Improving a nanobody against a Bacillota ATPase

Our target is an ATPase from Bacillota, or possibly one domain of it: MNNRNETRYFQVALTTLDENVLARELRPLKEIRDSYPKYLLTMDTFNKDANYDGIQKKNILDWLLEKD

Our starting nanobody, numbered sequentially along the chain, is: QVQLQESGGGLVQAGGSLRLSCAASGSLGSFNIMGWYRQAPGKEREFVAGILNVGNAMYADSVKGRFTISRDNAKNTVYLQMNSLKPEDTAVYYCAVFDFEPVGDSGVYRLAYDYWGQGTQVTVSS

Predicted complex (target, then binder):
């Protein structure tokens, strides 16, 4: 029937420069208790490949480029 | 389920322009990305341009400055204005929509579906 994607979770953030903003954006992803991949999608390029305890930061353009 | 209908491809001389359209039927979520990929003969499919439903546009380096992506959210339609076309732009152009679904009330999304069009041929002659 469908072309359903494998489960992957995304939080979208404008910027991750402020430590308190970053912590707030990461919290809902950390509260998901399964082992499916978790991404923080951003528009900025600051620390663009950072990993926060298994949550992978990803620039949206880079994500689109990798969809091939 | 969403269906994509592409239009606007064709044959054009180098230096010319074309405008591609892709209408999405059905409902898209509150967060989605519409865009265009292309595939030339003998090459892998590559990203061309994408646009968030909130309006931010992104481009592959090879088309930046020549192509403009836009969308009309009321019509769920994405457009690609292609100017200063080169023979290297010859390809089948595919509309793509990446539709995300909210996970509860958390503000988190999951990627539910990738939708792809059938493709429209763009041929740029020298």
């Amino acid at each position: 029937m469908n072309n359903r994607n494998e489960t992957r979770y995304f939080q979208v953030a404008l910027t991750t420069l402020d430590e308190n903003v970053l912590a707030r954006e990461l919290r809902p992803l950390k509260e998901i208790r399964d082992s499916y991949p978790k991404y923080l999608l951003t528009m900025d390029t600051f620390n663009k490949d950072a990993n926060y305890d298994g949550i992978q930061k990803k620039n949206i353009l880079d994500w689109l480029l990798e969809k091939d | 389920q969403v269906q994509l209908q592409e239009s606007g491809g064709g044959l054009v001389q180098a230096g010319g322009s074309l405008r591609l359209s892709c209408a999405a039927s059905g409902s898209l979520g509150s967060f989605n990305i519409m865009g265009w990929y292309r595939q030339a003969p003998g090459k892998e499919r590559e990203f061309v341009a994408g646009i968030l439903n909130v309006g931010n546009a992104m481009y592959a380096d090879s088309v930046k400055g020549r192509f403009t992506i836009s969308r009309d959210n009321a019509k769920n339609t994405v457009y690609l204005q292609m100017n200063s076309l080169k023979p290297e732009d010859t390809a089948v152009y595919y509309c793509a929509v990446f539709d995300f679904e909210p996970v509860g009330d958390s503000g988190v999304y999951r990627l539910a579906y990738d939708y792809w069009g059938q493709g429209t041929q763009v041929t740029v002659s020298s």

Every structure and every effect on binding here is computed by prediction rather than measured.

We begin with four mutations in the binder: Ile33Val, Tyr59Val, Gly107Arg and Asp114Arg. Ile33, in CDR1, rests on the target's Trp63 and Leu64, while Tyr59 and Gly107 only graze the target. Asp114, in CDR3, hydrogen-bonds to target Asn5 and forms a salt bridge with Lys67. Together, these mutations are predicted to impair binding severely, so the starting design remains our baseline. No reliable bound structure emerges. An arginine near target Lys67 might be repelled, but we cannot single it out.

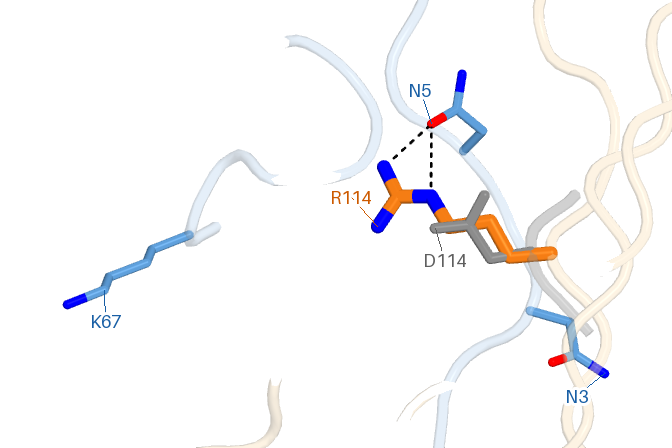
Asp114Arg beside target Asn3, Asn5 and Lys67, with the old side chain gray, the new one orange and target residues blue. Here and below, any dashes link polar atoms that lie close in one sampled model; a bond that most other predictions lack is treated as absent in the text.

Round two pairs Phe31Tyr with Phe98Trp. Phe31 touches target Val12, and Phe98 lies against Trp63, Leu64 and Lys67 on the target. We would expect this variant to bind more weakly than the baseline, and we leave it. Tyr31 keeps its contact, but Trp98 loses Lys67, and the binder's Ile33 comes off target Trp63. The larger ring may crowd this spot.

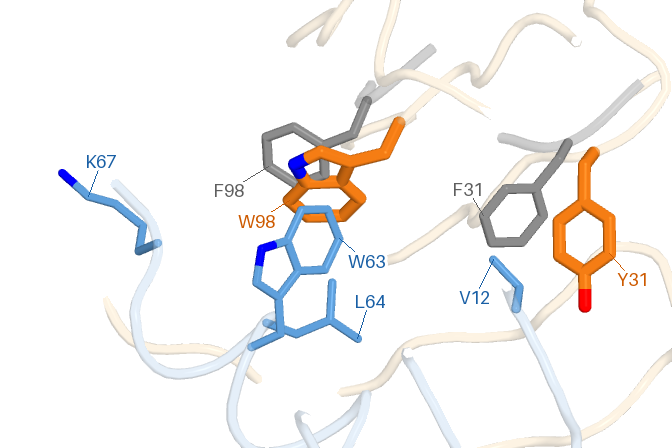
Phe98Trp and Phe31Tyr with target Val12, Trp63, Leu64 and Lys67.

Next come Asn56Gln and Phe100Gly. Asn56, in CDR2, touches target Met43, and Phe100, in CDR3, sits against target Phe10 and Trp63. In this binder, the pair reduces predicted binding and is dropped. Gln56 still reaches Met43, but Gly100 holds no lasting contact. Removing a ring from an aromatic cluster is the likelier cause.

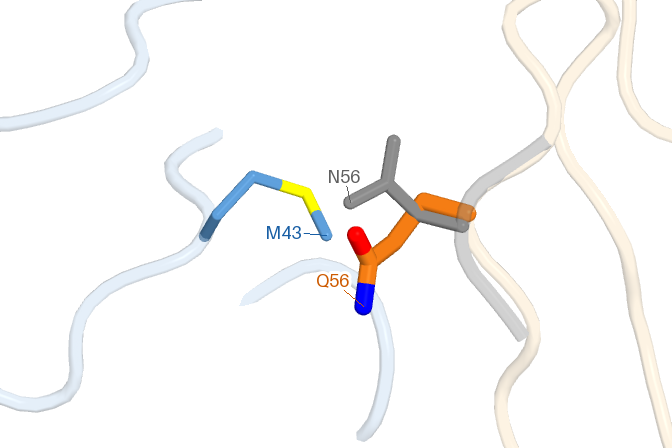
Asn56Gln with target Met43.

Round four is Leu111Arg, at a CDR3 residue touching target Asn5, Phe10 and Trp63. Predicted binding afterwards is about unchanged, so the baseline stays. Arginine keeps all three contacts, though its charge sits near target Arg8 and Lys67. Its long hydrocarbon stem can probably stand in for leucine.

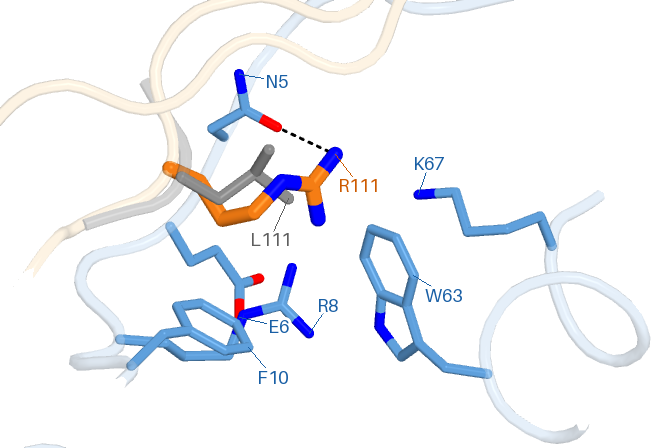
Leu111Arg among target Asn5, Arg8, Phe10, Trp63 and Lys67.

Now we combine Ile33Leu, Gly107Asp, Tyr109Gln and Leu111Ile. We have met three of these positions; the fourth, Tyr109, makes a backbone-to-backbone hydrogen bond with Phe10, on a target strand. When introduced together, the mutations are predicted to impair binding, and none is kept. Leu33 loses target Trp63, Asp107 finds no steady partner, and Ile111 only skims the surface. Gln109 turns to target Pro28 and Ile32, while the binder's Arg110 takes over the bond to Phe10. The loop seems to have slipped along the strand, perhaps at a cost in packing.

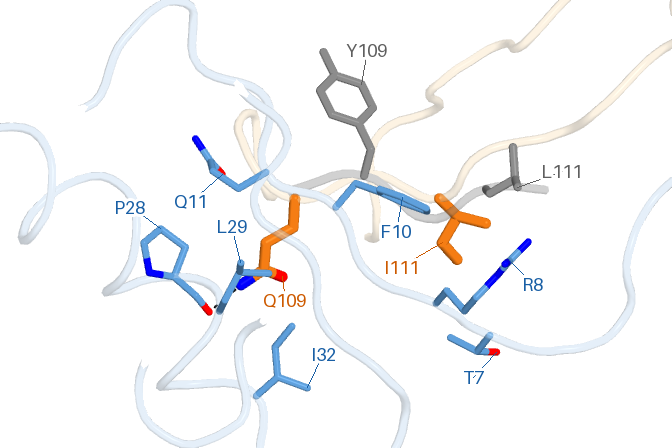
Leu111Ile and Tyr109Gln near target Arg8, Phe10, Pro28 and Ile32.

Round six brings Leu52Thr and Phe100Asn. Leu52 rests on target Ile60, and Phe100, remember, on target Phe10 and Trp63. We would expect weaker binding from this variant, so we set it aside. Its position on the target is too uncertain to read contacts from. Both mutations put small polar groups against greasy surfaces, which plausibly explains the loss.

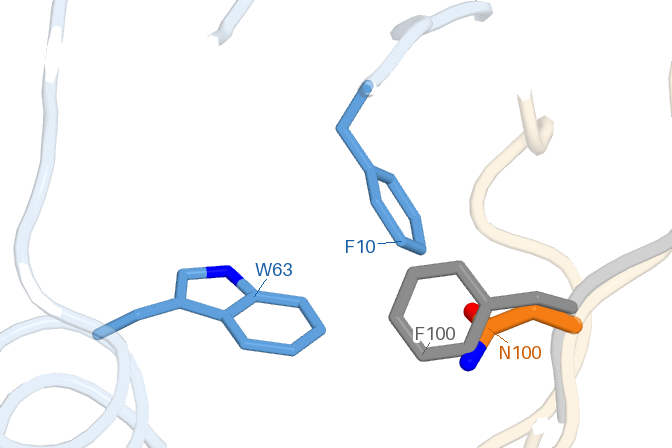
Phe100Asn with target Phe10 and Trp63.

Then we have Tyr59Gly and Val108Leu. Tyr59 brushes target Leu61, while Val108, in CDR3, nestles against target Tyr9, Pro28 and Leu29. The pair leaves predicted binding essentially unaltered and is not carried forward. Leu108 gives up Tyr9 and picks up target Phe10, Gln11 and Ile32, but the binder's Leu111 loses Asn5 and Phe10. Gains and losses may simply cancel.

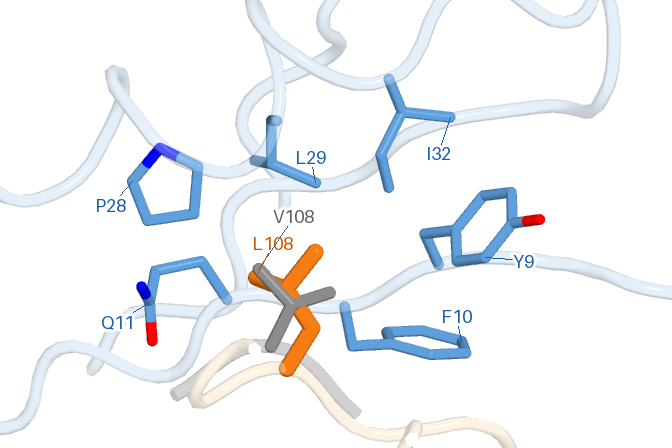
Val108Leu among target Tyr9, Phe10, Gln11, Pro28, Leu29 and Ile32.

Round eight joins Phe100Tyr to Tyr113Ala. Phe100 spans the target's Phe10 and Trp63, and Tyr113 lies on Asn3 and Arg4, near the target's N-terminus. Predicted binding is reduced, and the baseline holds. Tyr100 keeps only Phe10, and Ala113 has no stable contact. Either could matter, but notice that every replacement of Phe100 so far has come with weaker predicted binding.

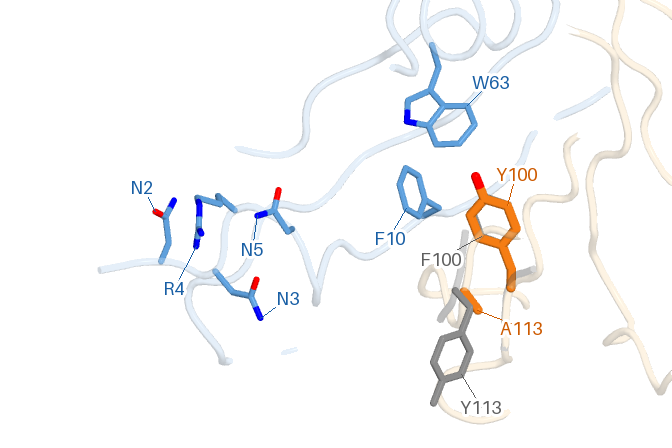
Phe100Tyr and Tyr113Ala with target Asn3, Arg4, Phe10 and Trp63.

Next is Tyr109Phe, at the residue whose backbone pairs with target Phe10. On its own, it is predicted to have no real effect on binding, so we retain tyrosine. The backbone bond survives, and the hydroxyl appears dispensable.

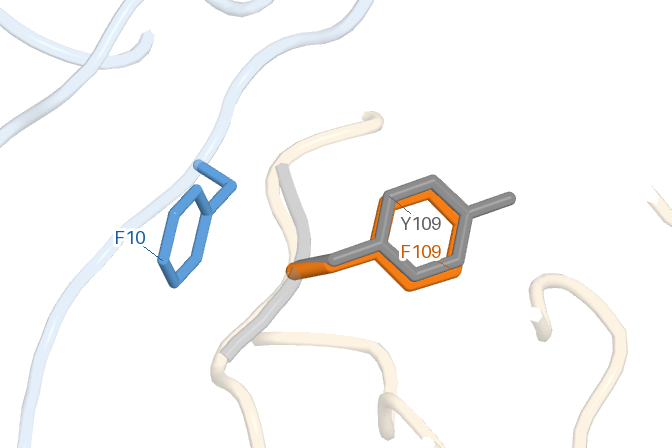
Tyr109Phe beside target Phe10.

Round ten is Asp114Thr, replacing the residue that bonds to target Asn5 and pairs its charge with Lys67. We would expect this variant to bind more tightly, and it becomes our baseline. Threonine gives up the salt bridge, keeps a hydrogen bond to Asn5 and adds a backbone bond with target Asn3. A small neutral side chain may settle better here, and an exposed salt bridge is often worth little.

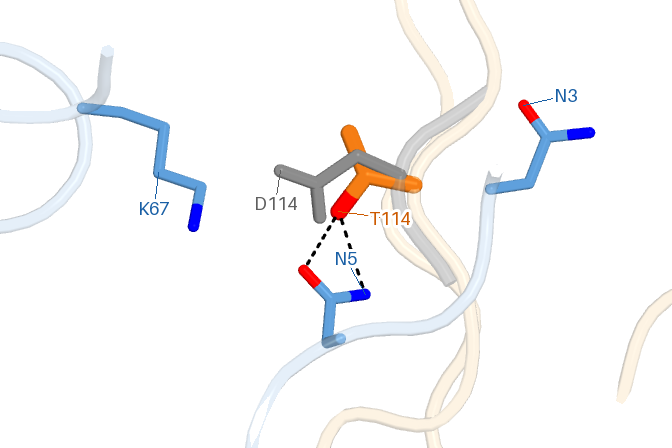
Asp114Thr with target Asn3, Asn5 and Lys67.

On that background we try Asn32Ser, Phe98Asp, Gly107Ser and Leu111Phe. Asn32 has no steady contact, and Gly107 grazes target Gln11. Phe98 lies on the target's Trp63, Leu64 and Lys67, and Leu111 now touches its Asn5 and Trp63. The set boosts predicted binding, and all four go forward. Asp98 hydrogen-bonds to Trp63 and forms a salt bridge with Lys67, Ser107 hydrogen-bonds to Gln11, and Ser32 stays clear. Phe111 meets target Phe10 and Trp63 while its backbone bonds to Arg8. So Lys67 has an acidic partner again, and the aromatic cluster gains a ring. Both probably help, though we cannot divide the credit.

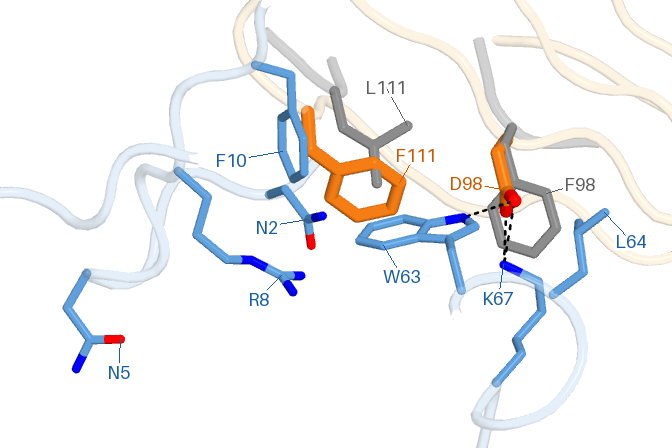
Leu111Phe and Phe98Asp with target Arg8, Phe10, Trp63, Leu64 and Lys67.

Round twelve changes CDR3 with Glu101Arg and Tyr113Asp. Glu101 has no lasting contact, and Tyr113 by now only brushes target Met1. Predicted binding is improved, giving us a new baseline. Neither new residue holds on to the target. The binder's Tyr109 gains target Val12 and its Arg110 loses target Thr7, but the contacts do not really explain the result.

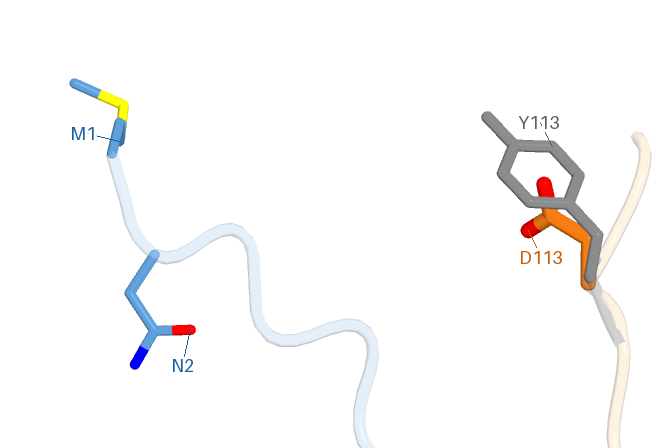
Tyr113Asp near target Met1 and Asn2.

Now take Asn56Lys and Phe111Leu. Asn56 touches target Met43, and Phe111 engages target Arg8, Phe10 and Trp63. Introduced together, they are predicted to impair binding, so we discard them. Lys56 moves to target Leu14. Leu111 still touches both rings but loses the backbone bond to Arg8, and the binder's Asp98 loses its hydrogen bond to Trp63. Phenylalanine may seat the loop better, although Lys56 could share the blame.

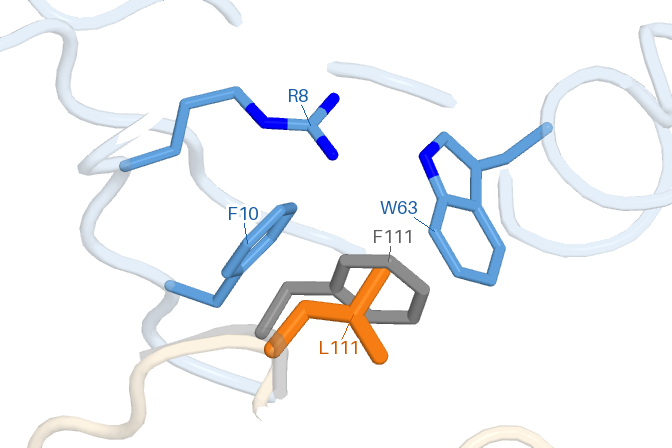
Phe111Leu with target Arg8, Phe10 and Trp63.

Round fourteen is Val108Ile, where valine now contacts target Tyr9, Pro28, Leu29 and Ile32. We would expect this variant to bind about as tightly as the baseline, so valine stays. Isoleucine trades Ile32 for target Phe10 and Gln11. As with leucine earlier, there seems to be room for more bulk but no reward.

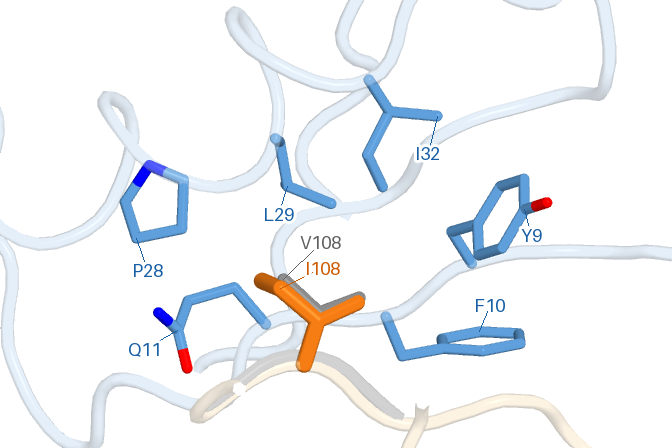
Val108Ile among target Tyr9, Phe10, Gln11, Pro28, Leu29 and Ile32.

Next are Ile33Trp and Ser107Thr. Ile33 rests on target Leu64, and Ser107 hydrogen-bonds to target Gln11. In this binder, the pair sharply reduces predicted binding and is dropped. Thr107 keeps its bond and Trp33 adds target Ile60, yet the binder's Tyr109 loses Val12 and its Phe111 loses the bond to Arg8. The bulky tryptophan may be levering CDR3 away from the target's strand.

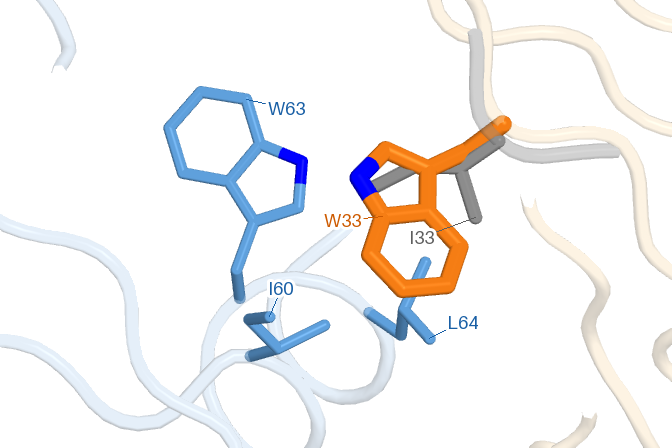
Ile33Trp with target Ile60, Trp63 and Leu64.

Round sixteen combines Gly50Lys, Val54Asp, Tyr59Gln and Phe111Trp. Gly50, in CDR2, just reaches target Leu64, Val54 and Tyr59 have no steady contacts, and Phe111 sits on target Phe10 and Trp63. Predicted binding is greatly reduced, and we keep the baseline. Lys50 brings a positive charge near target Lys67, while Asp54 and Gln59 find no partner. Trp111 touches more of the target but loses the backbone bond to Arg8. The binder's Tyr37 and Phe47 also lose their packing on target Lys67 and Leu64, respectively. Crowding and repulsion are both plausible.

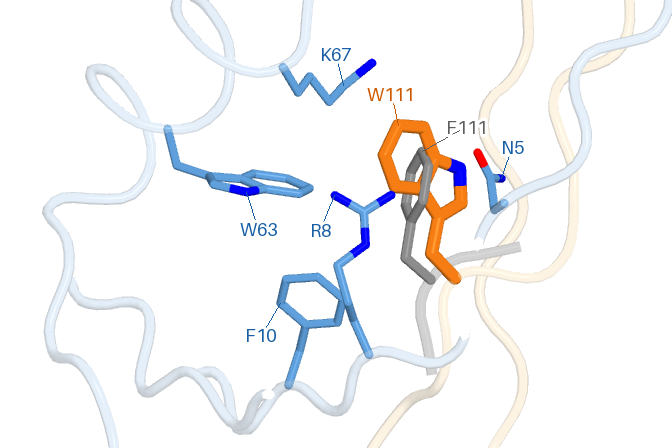
Phe111Trp with target Arg8, Phe10, Trp63 and Lys67.

We turn to Met58Leu, at a CDR2 residue touching target Met43, Ile60, Leu61 and Leu64. This mutation is predicted to have essentially no effect on binding, and methionine stays. Leucine keeps all four contacts, so either hydrophobic side chain seems to serve.

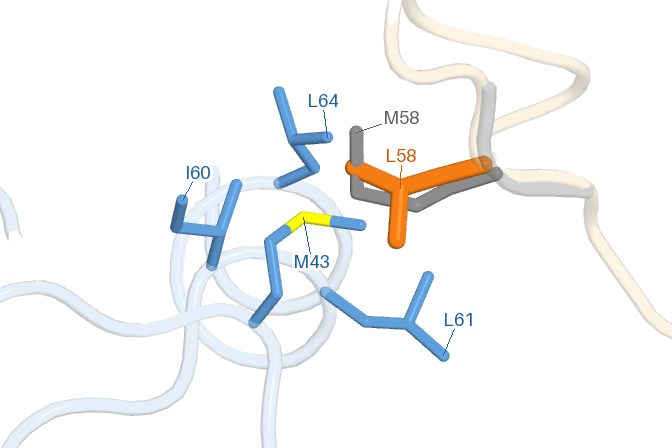
Met58Leu against target Met43, Ile60, Leu61 and Leu64.

The best design is therefore the one from round twelve, carrying Asn32Ser, Phe98Asp, Glu101Arg, Gly107Ser, Leu111Phe, Tyr113Asp and Asp114Thr. It is predicted to bind far better than our starting point, with a confidently modelled interface.

Here is its sequence: QVQLQESGGGLVQAGGSLRLSCAASGSLGSFSIMGWYRQAPGKEREFVAGILNVGNAMYADSVKGRFTISRDNAKNTVYLQMNSLKPEDTAVYYCAVDDFRPVGDSSVYRFADTYWGQGTQVTVSS

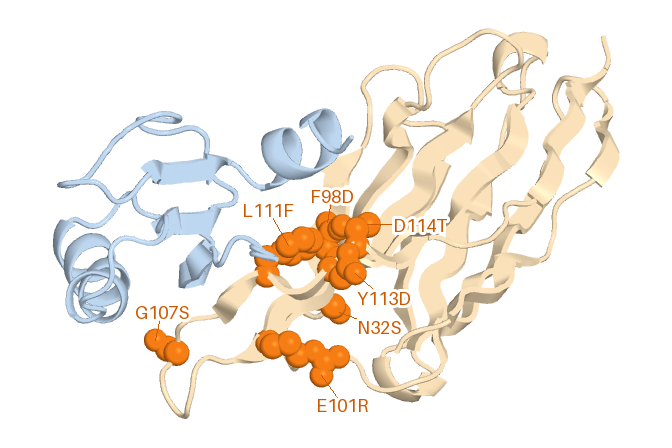
The whole final complex, with the target pale blue, the binder pale orange and the side chains that differ from the start as orange spheres.

So what does this target want? The predictions favor hydrophobic cover for its helical stretch from Ile60 to Leu65, supplied by the binder's Ile33, Phe47, Leu52 and Met58, with leucine also acceptable at 58. They favor phenylalanines at binder positions 100 and 111 against target Phe10 and Trp63, and backbone bonds from positions 109 and 111 to the target's strand at Phe10 and Arg8. Position 108 takes valine, isoleucine or leucine beside target Pro28 and Leu29.

Around that core, the predictions favor small polar residues: Asp98 facing target Trp63 and Lys67, Ser107 facing Gln11, and Thr114, which ends up hydrogen-bonded to Lys67. Of these, only threonine was shown to help on its own.

The warnings all come from combined mutations, so hold them more loosely. The predictions disfavor tryptophan at binder positions 33, 98 and 111, positive charge at 50 or 114 near target Lys67, and giving up Ile33 or Phe100. Extra contacts seem to count for little if they unseat CDR3 from the strand.